# Reviewing a minibinder for a muconolactone isomerase domain protein

The starting design was a helical minibinder of 93 residues with no reliably predicted placement on its target, a muconolactone isomerase domain-containing protein from Intrasporangiaceae.

Target sequence: MKVLAISSNIGDTSALLADEAAEVDDLVRRGIALQVLVKADWSGAALLLEVPDLETARATVVALPIAAHGLTRFELTPVVEVPTPGSGDAGRAAEPRGHAG

Starting design: SRRERLFAQIDKERKKILALLKKPLKKNKKAQKIIKEAEKMAERAKNDLFLAAATGPLLHFIVNKYSGEISEKDKEKLLKGIDKVFELIEAAN

Predicted starting complex, target first:
Amino acid sequence: MKVLAISSNIGDTSALLADEAAEVDDLVRRGIALQVLVKADWSGAALLLEVPDLETARATVVALPIAAHGLTRFELTPVVEVPTPGSGDAGRAAEPRGHAG
Amino acid sequence: SRRERLFAQIDKERKKILALLKKPLKKNKKAQKIIKEAEKMAERAKNDLFLAAATGPLLHFIVNKYSGEISEKDKEKLLKGIDKVFELIEAAN
């Protein structure tokens, strides 16, 4: 199933950015994170997850360094893809973005 | 290989950008903390396309957030360097 995970930072995440990016990279390599977006003001991120269920999505994001330190909160929304004309595969999951938390 | 050359060029451009950022922001502790994280990401990114790509948006964010502390001449150089990094990442993709 696909889950849209959107984070909103509630503390200073700057000391964890490199560790967060490394863990998100692992999710991308494993096919768990299909897309990674960072909010333009770096106040949070959006991850499109491919997971078996919502419980797995929650366990995945709360284990990320910023969330594990209590510095961000994720909102999880199960989603289904609506096909769009000409898009086919809306890009490869390895988008060039760091996770802000 | 072509991919290895592109990664080496990306690494070179990122180091230039980080050096240009450190000087005007030297006394800004918050900025130095984020720059340090960008350096950690860049070091981990030497053979990883996702991590290499992630440094570009972070560098762009630093330039925009602290733009009042950076001269317009330095900002122009920084933004041109960041555009070059995005170009190289696209070529390596």

All structures and binding changes here were computed, not measured, reflecting how a structure prediction model judged each variant's interface. Each round made substitutions in the binder, starting from the best design so far.

## Round 1: F to E at position 50

A charged side chain replaced aromatic F50 in helix 3, which had no assignable contacts yet. The substitution was computed to be unfavorable, and no dependable pose emerged to explain why.

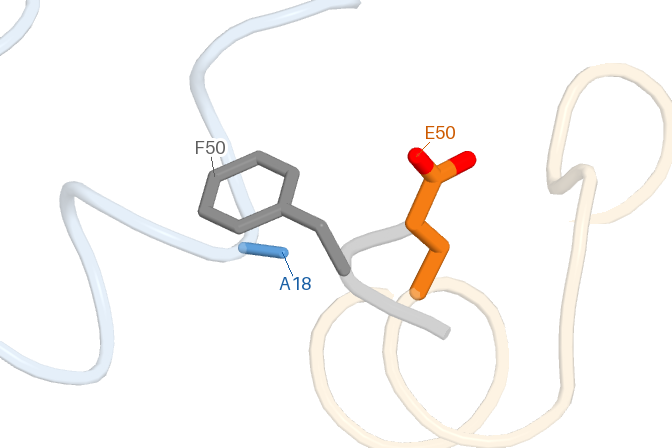
F to E at position 50 near target A18, with the old binder overlaid on the new pose (old side chain gray, new orange, target blue). These views use one predicted model apiece and draw its polar contacts as dashes; the text counts only contacts that most of the models share.

## Round 2: R to K at position 44, F to Y at 50, F to L at 61

These fairly conservative substitutions affected helix 2 (R44) and helix 3 (F50, F61), with partners still unknown. Together they were computed to be unfavorable, and placement stayed uncertain.

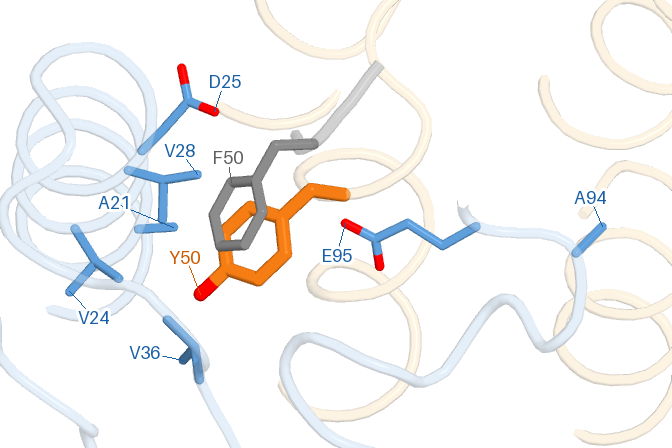
F to Y at position 50, with target V24, D25, V28 and V36.

## Round 3: P to N at position 57

P57, in helix 3 and without a known partner, became a more flexible, polar residue. The computed effect was unfavorable, with no trustworthy contacts to interpret.

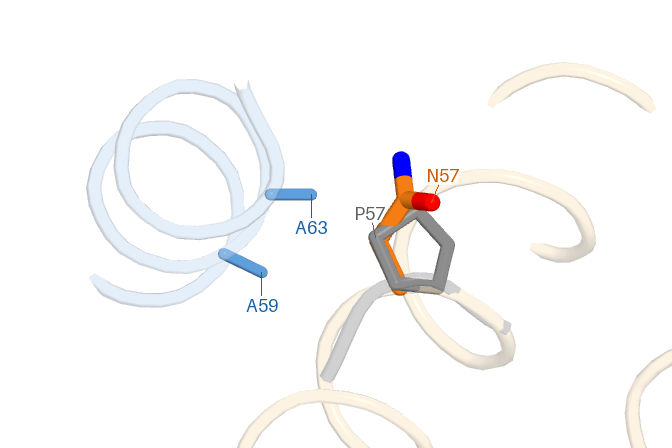
P to N at position 57 near target A59 and A63, with the old binder overlaid on the new pose.

## Round 4: K to R at position 33, L to F at 58, F to Q at 61

Neither K33 in helix 2 nor L58 and F61 in helix 3 had established contacts. Replacing them was computed to be unfavorable and left the pose unresolved, so the starting design stood.

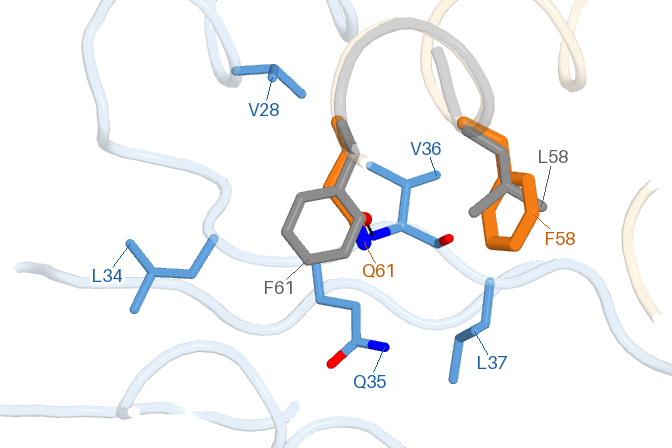
F to Q at position 61 and L to F at 58 near target V28 and V36, with the old binder overlaid on the new pose.

## Round 5: L to V at position 49, A to L at 54, I to V at 89

L49 in helix 3 and I89 in helix 4 shrank, while A54 in helix 3 grew; none had known partners. This combination was computed to be strongly favorable and became the best design so far.

A confident pose appeared, with binder L54 against target A21, W42, G98 and H99. Neither valine touched the target consistently. The leucine plausibly filled a hydrophobic space beyond alanine's reach, although it was not introduced alone.

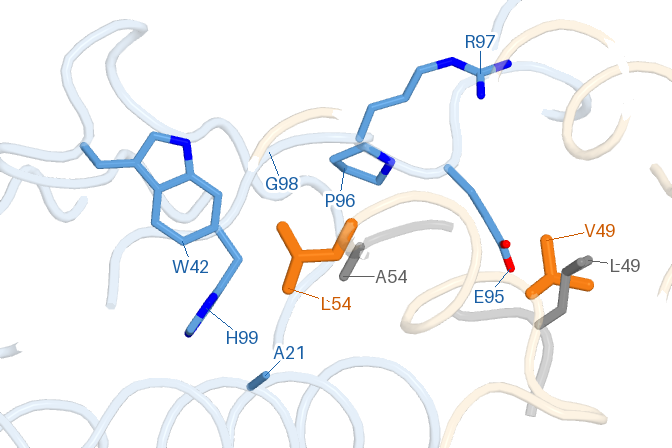
A to L at position 54 and L to V at 49, with target A21, W42, G98 and H99.

## Round 6: K to Y at position 33, D to R at 48, L to K at 54

Binder K33 had rested on target S14 and A15, and L54 on the patch around target A21 and W42. D48, in a binder loop, had formed a salt bridge with target R29, close to the like-charged target D25. The computed result was strongly unfavorable, and the pose became uncertain. Placing lysine's charge on a nonpolar patch was one likely cost, and facing R29 with another arginine a second.

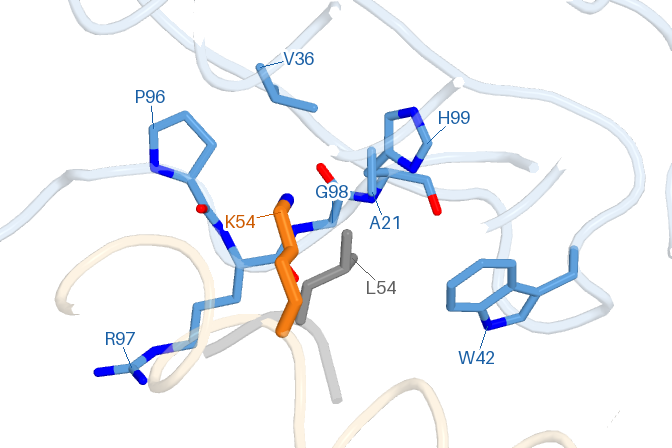
L to K at position 54, overlaid on the earlier pose, with target A21 and W42.

## Round 7: A to S at position 53

A53 in helix 3 had only grazed target R97. Adding a hydroxyl was computed to be roughly neutral, and alanine stayed. The serine lay against target E95, suggesting a peripheral site where either small residue fitted.

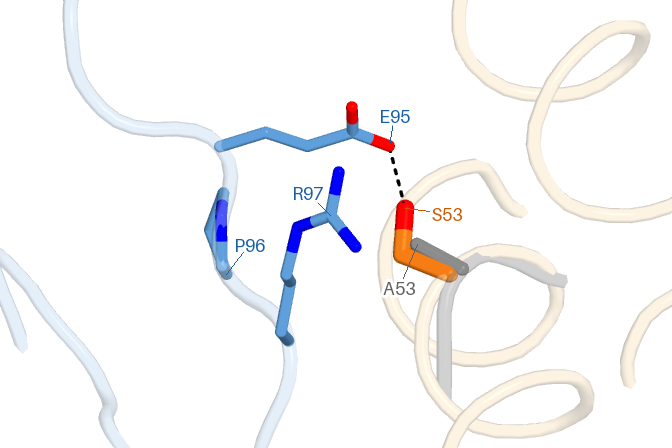
A to S at position 53, with target E95, P96 and R97.

## Round 8: M to R at position 41

M41 in helix 2 had nestled against target L17 and A21. This single substitution was computed to be strongly unfavorable. No reliable pose remained, probably because those nonpolar residues could not compensate for burying a charge.

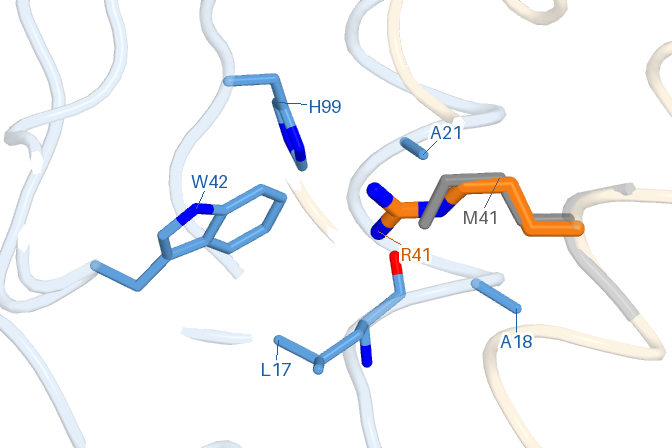
M to R at position 41, overlaid on the earlier pose, with target L17 and A21.

## Round 9: K to L at position 33, A to Y at 53, F to I at 61

Binder K33 had touched target S14 and A15, A53 had brushed target R97, and F61 had covered target D41 and W42. The set was computed to be strongly unfavorable, leaving placement doubtful. Losing the ring beside W42 or crowding position 53 could have been responsible.

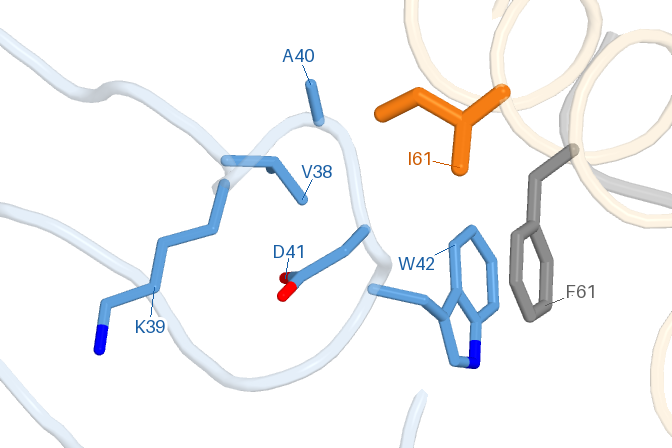
F to I at position 61, with target A40, D41 and W42.

## Round 10: R to H at position 44

Binder R44 had made light contact with target A18, D19 and A22. Histidine was computed to be unfavorable. It held no steady contact, and binder L54 lost its packing against target A21. Arginine's reach and charge may have helped seat the helix near acidic D19.

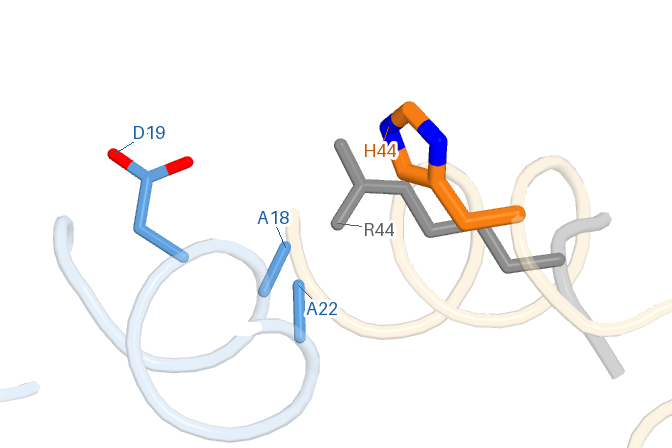
R to H at position 44, with target A18, D19 and A22.

## Round 11: M to R at position 41, L to I at 51, L to D at 54

Binder M41, L51 and L54 had converged on target A21, with L51 also meeting target D25. The computed outcome was strongly unfavorable, with no dependable pose. Arginine had already been costly alone, and aspartate likely put another charge into the same hydrophobic cluster.

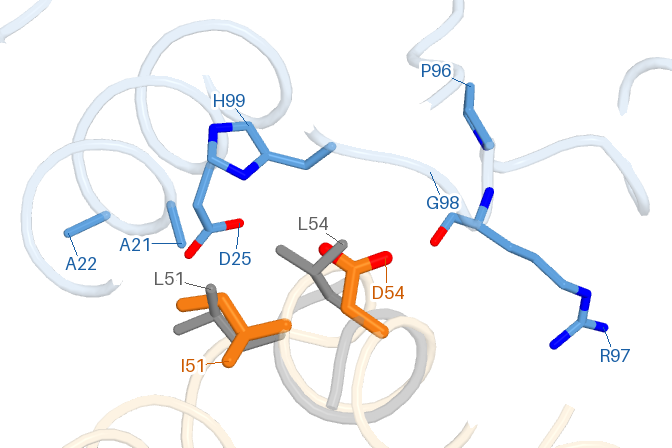
L to D at position 54 and L to I at 51, overlaid on the earlier pose, with target A21 and D25.

## Round 12: M to I at position 41, L to I at 51, F to I at 61

Isoleucine replaced two binder residues bordering target A21 and the ring over target D41 and W42. This was computed to be strongly unfavorable, and the binder lost its defined placement. All three sites stayed hydrophobic, so shape probably mattered: isoleucine branches near the backbone and packs differently.

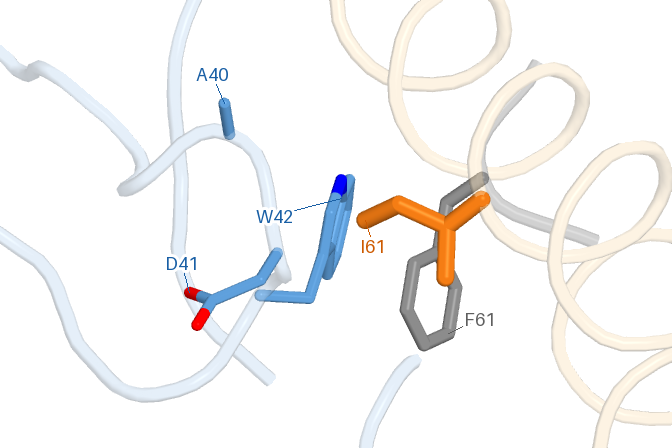
F to I at position 61, overlaid on the earlier pose, with target D41 and W42.

## Round 13: E to D at position 37, D to S at 48, L to M at 54

E37 in helix 2 had touched target A15 and L17 and hydrogen-bonded to the backbone of target L17 and A18. Binder D48 had paired with target R29, and L54 had spanned target A21 and W42. The variant was computed to be unfavorable.

The pose shifted: D37 only packed against target A18, S48 hydrogen-bonded to target D25, and M54 had no steady partner. Binder F61 traded target D41 for S14 and L17, and binder K65 gained a salt bridge with target D12. Binder K40 and L58 lost target A18 and W42, respectively. Aspartate may have been too short to preserve the backbone bonds.

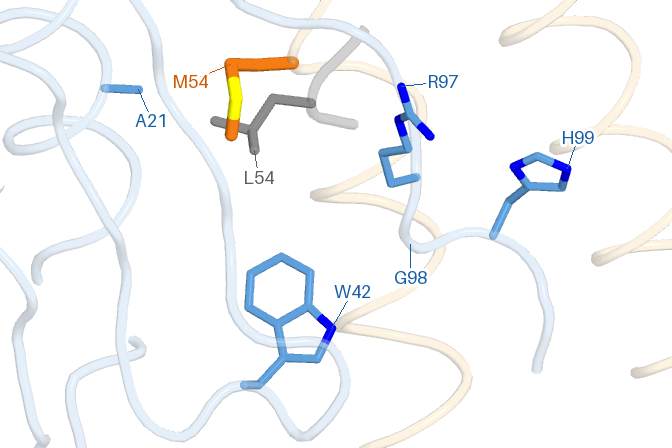
L to M at position 54, with target A21, W42 and H99.

## Round 14: E to Q at position 37, F to E at 50, L to M at 51

Binder E37 had held the target backbone, F50 had lain across target V24, D25, V28 and V36, and L51 had met target A21 and D25. Strongly unfavorable was the computed verdict, with no clear pose. Glutamate likely suited neither the valines nor the negative D25, though its effect was not isolated.

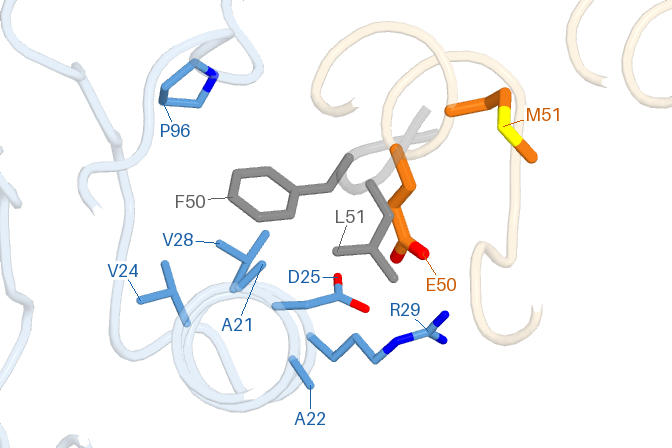
F to E at position 50 and L to M at 51, overlaid on the earlier pose, with target V24, D25 and V28.

## Round 15: F to W at position 50, L to T at 54, V to W at 89

Binder F50 had occupied the target's valine patch and L54 its A21 and W42 patch, while V89 had no steady contact. These substitutions were computed to be strongly unfavorable, and placement became unreliable. Tryptophan may have overfilled the first patch while threonine underfilled the second.

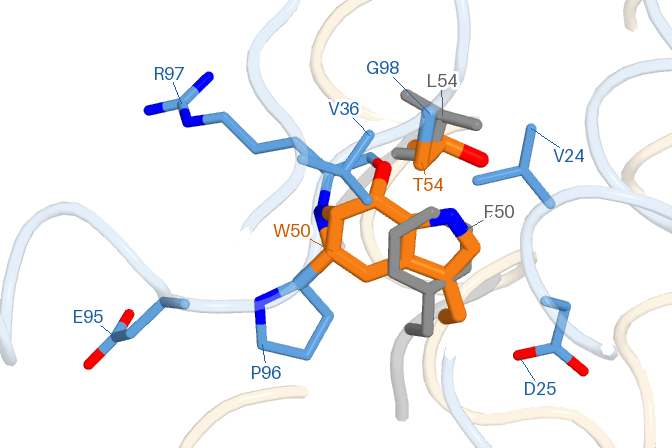
F to W at position 50 and L to T at 54, with target V24, D25 and V36.

## Round 16: E to M at position 37, D to N at 48, P to F at 57

Binder E37 had supplied backbone hydrogen bonds and D48 the bridge to target R29, while P57 had skimmed target W42 and R97. The computed effect was about neutral, and the set was not kept.

M37 lay along target S14, A15 and L17, N48 hydrogen-bonded to target D25, and F57 just reached target W42. Binder K40 lost target A18. New packing and relief of repulsion near D25 may have offset the lost polar bonds.

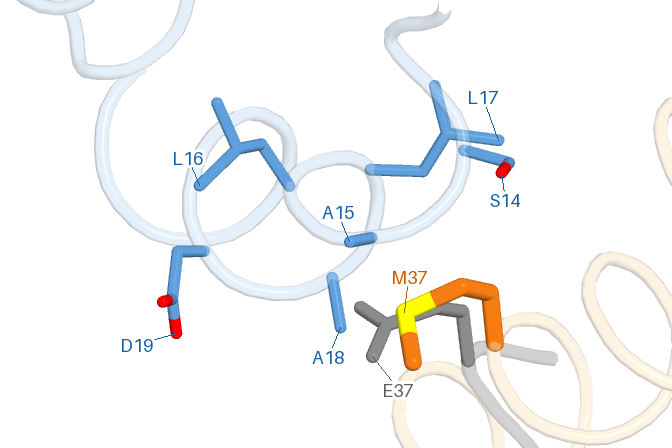
E to M at position 37, with target S14, A15, L17 and A18.

## Round 17: P to N at position 57

Binder P57 had made only glancing contact with target W42 and R97. Asparagine was computed to be strongly favorable and was carried forward.

N57 merely brushed target W42, so contacts did not explain the gain. Removing proline may have regularized helix 3 by restoring a backbone hydrogen bond. The same substitution was unfavorable in round 3, so any such benefit apparently depended on the round 5 substitutions.

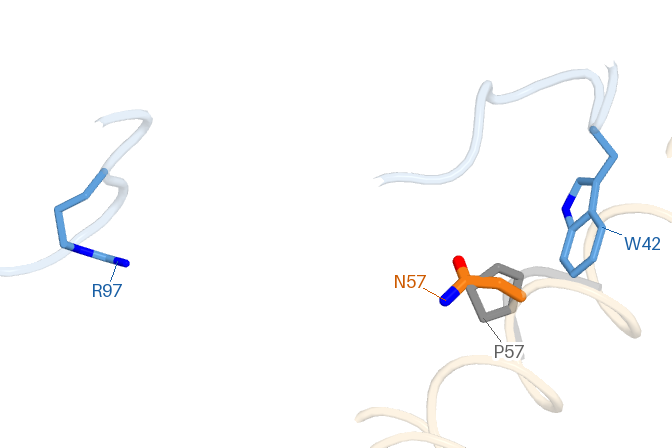
P to N at position 57, with target W42 and R97.

## Round 18: E to L at position 37, M to L at 41, L to E at 58

Binder E37, M41 and L58 had all touched target L17, with L58 also against target W42. Changing them was computed to be strongly unfavorable and left no credible pose. Since round 16 had tolerated losing E37, the new charge beside L17 and W42 was a likelier cause, perhaps alongside altered packing at 41.

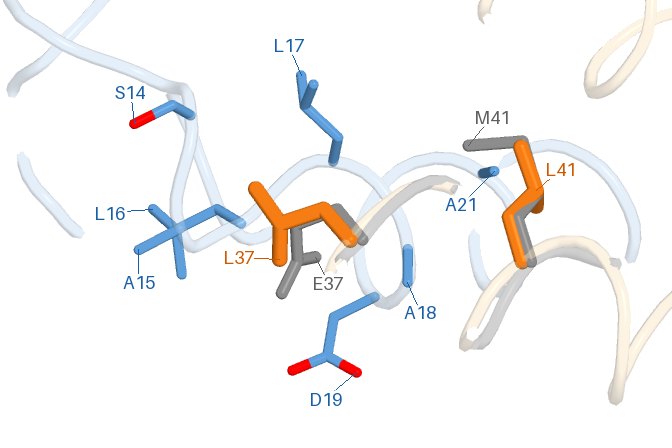
E to L at position 37 and M to L at 41, overlaid on the earlier pose, with target L17, A18 and A21.

## The resulting design

The best design overall came from round 17 and was computed to be far more favorable than the start. It carried L to V at position 49, A to L at 54, P to N at 57 and I to V at 89.

Final design: SRRERLFAQIDKERKKILALLKKPLKKNKKAQKIIKEAEKMAERAKNDVFLAALTGNLLHFIVNKYSGEISEKDKEKLLKGIDKVFELVEAAN

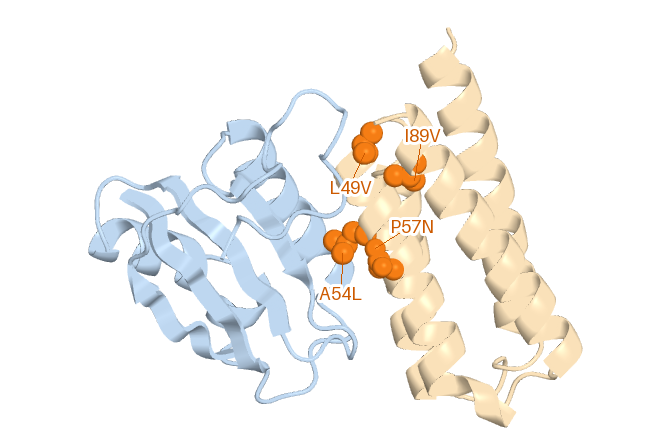
The final complex, with the target pale blue, the binder pale orange and side chains differing from the start as orange spheres.

The predictions favored a closely fitted hydrophobic core: binder M41, L51, L54 and L58 over target L17, A21 and W42, flanked by F50 on the target's valines and F61 on target D41 and W42. With that core in place, they preferred asparagine to proline at 57.

At the rim, the favored design placed binder E37 against the target backbone and K40 against target A18. Binder K33, R44 and D48 formed salt bridges with target D12, D19 and R29, respectively. Positions 37 and 48 tolerated some change, whereas 44 preferred arginine to histidine.

The predictions argued against charge in the core, shown most directly at 41. Combined substitutions also cautioned against isoleucine, threonine or tryptophan in place of the fitted core side chains.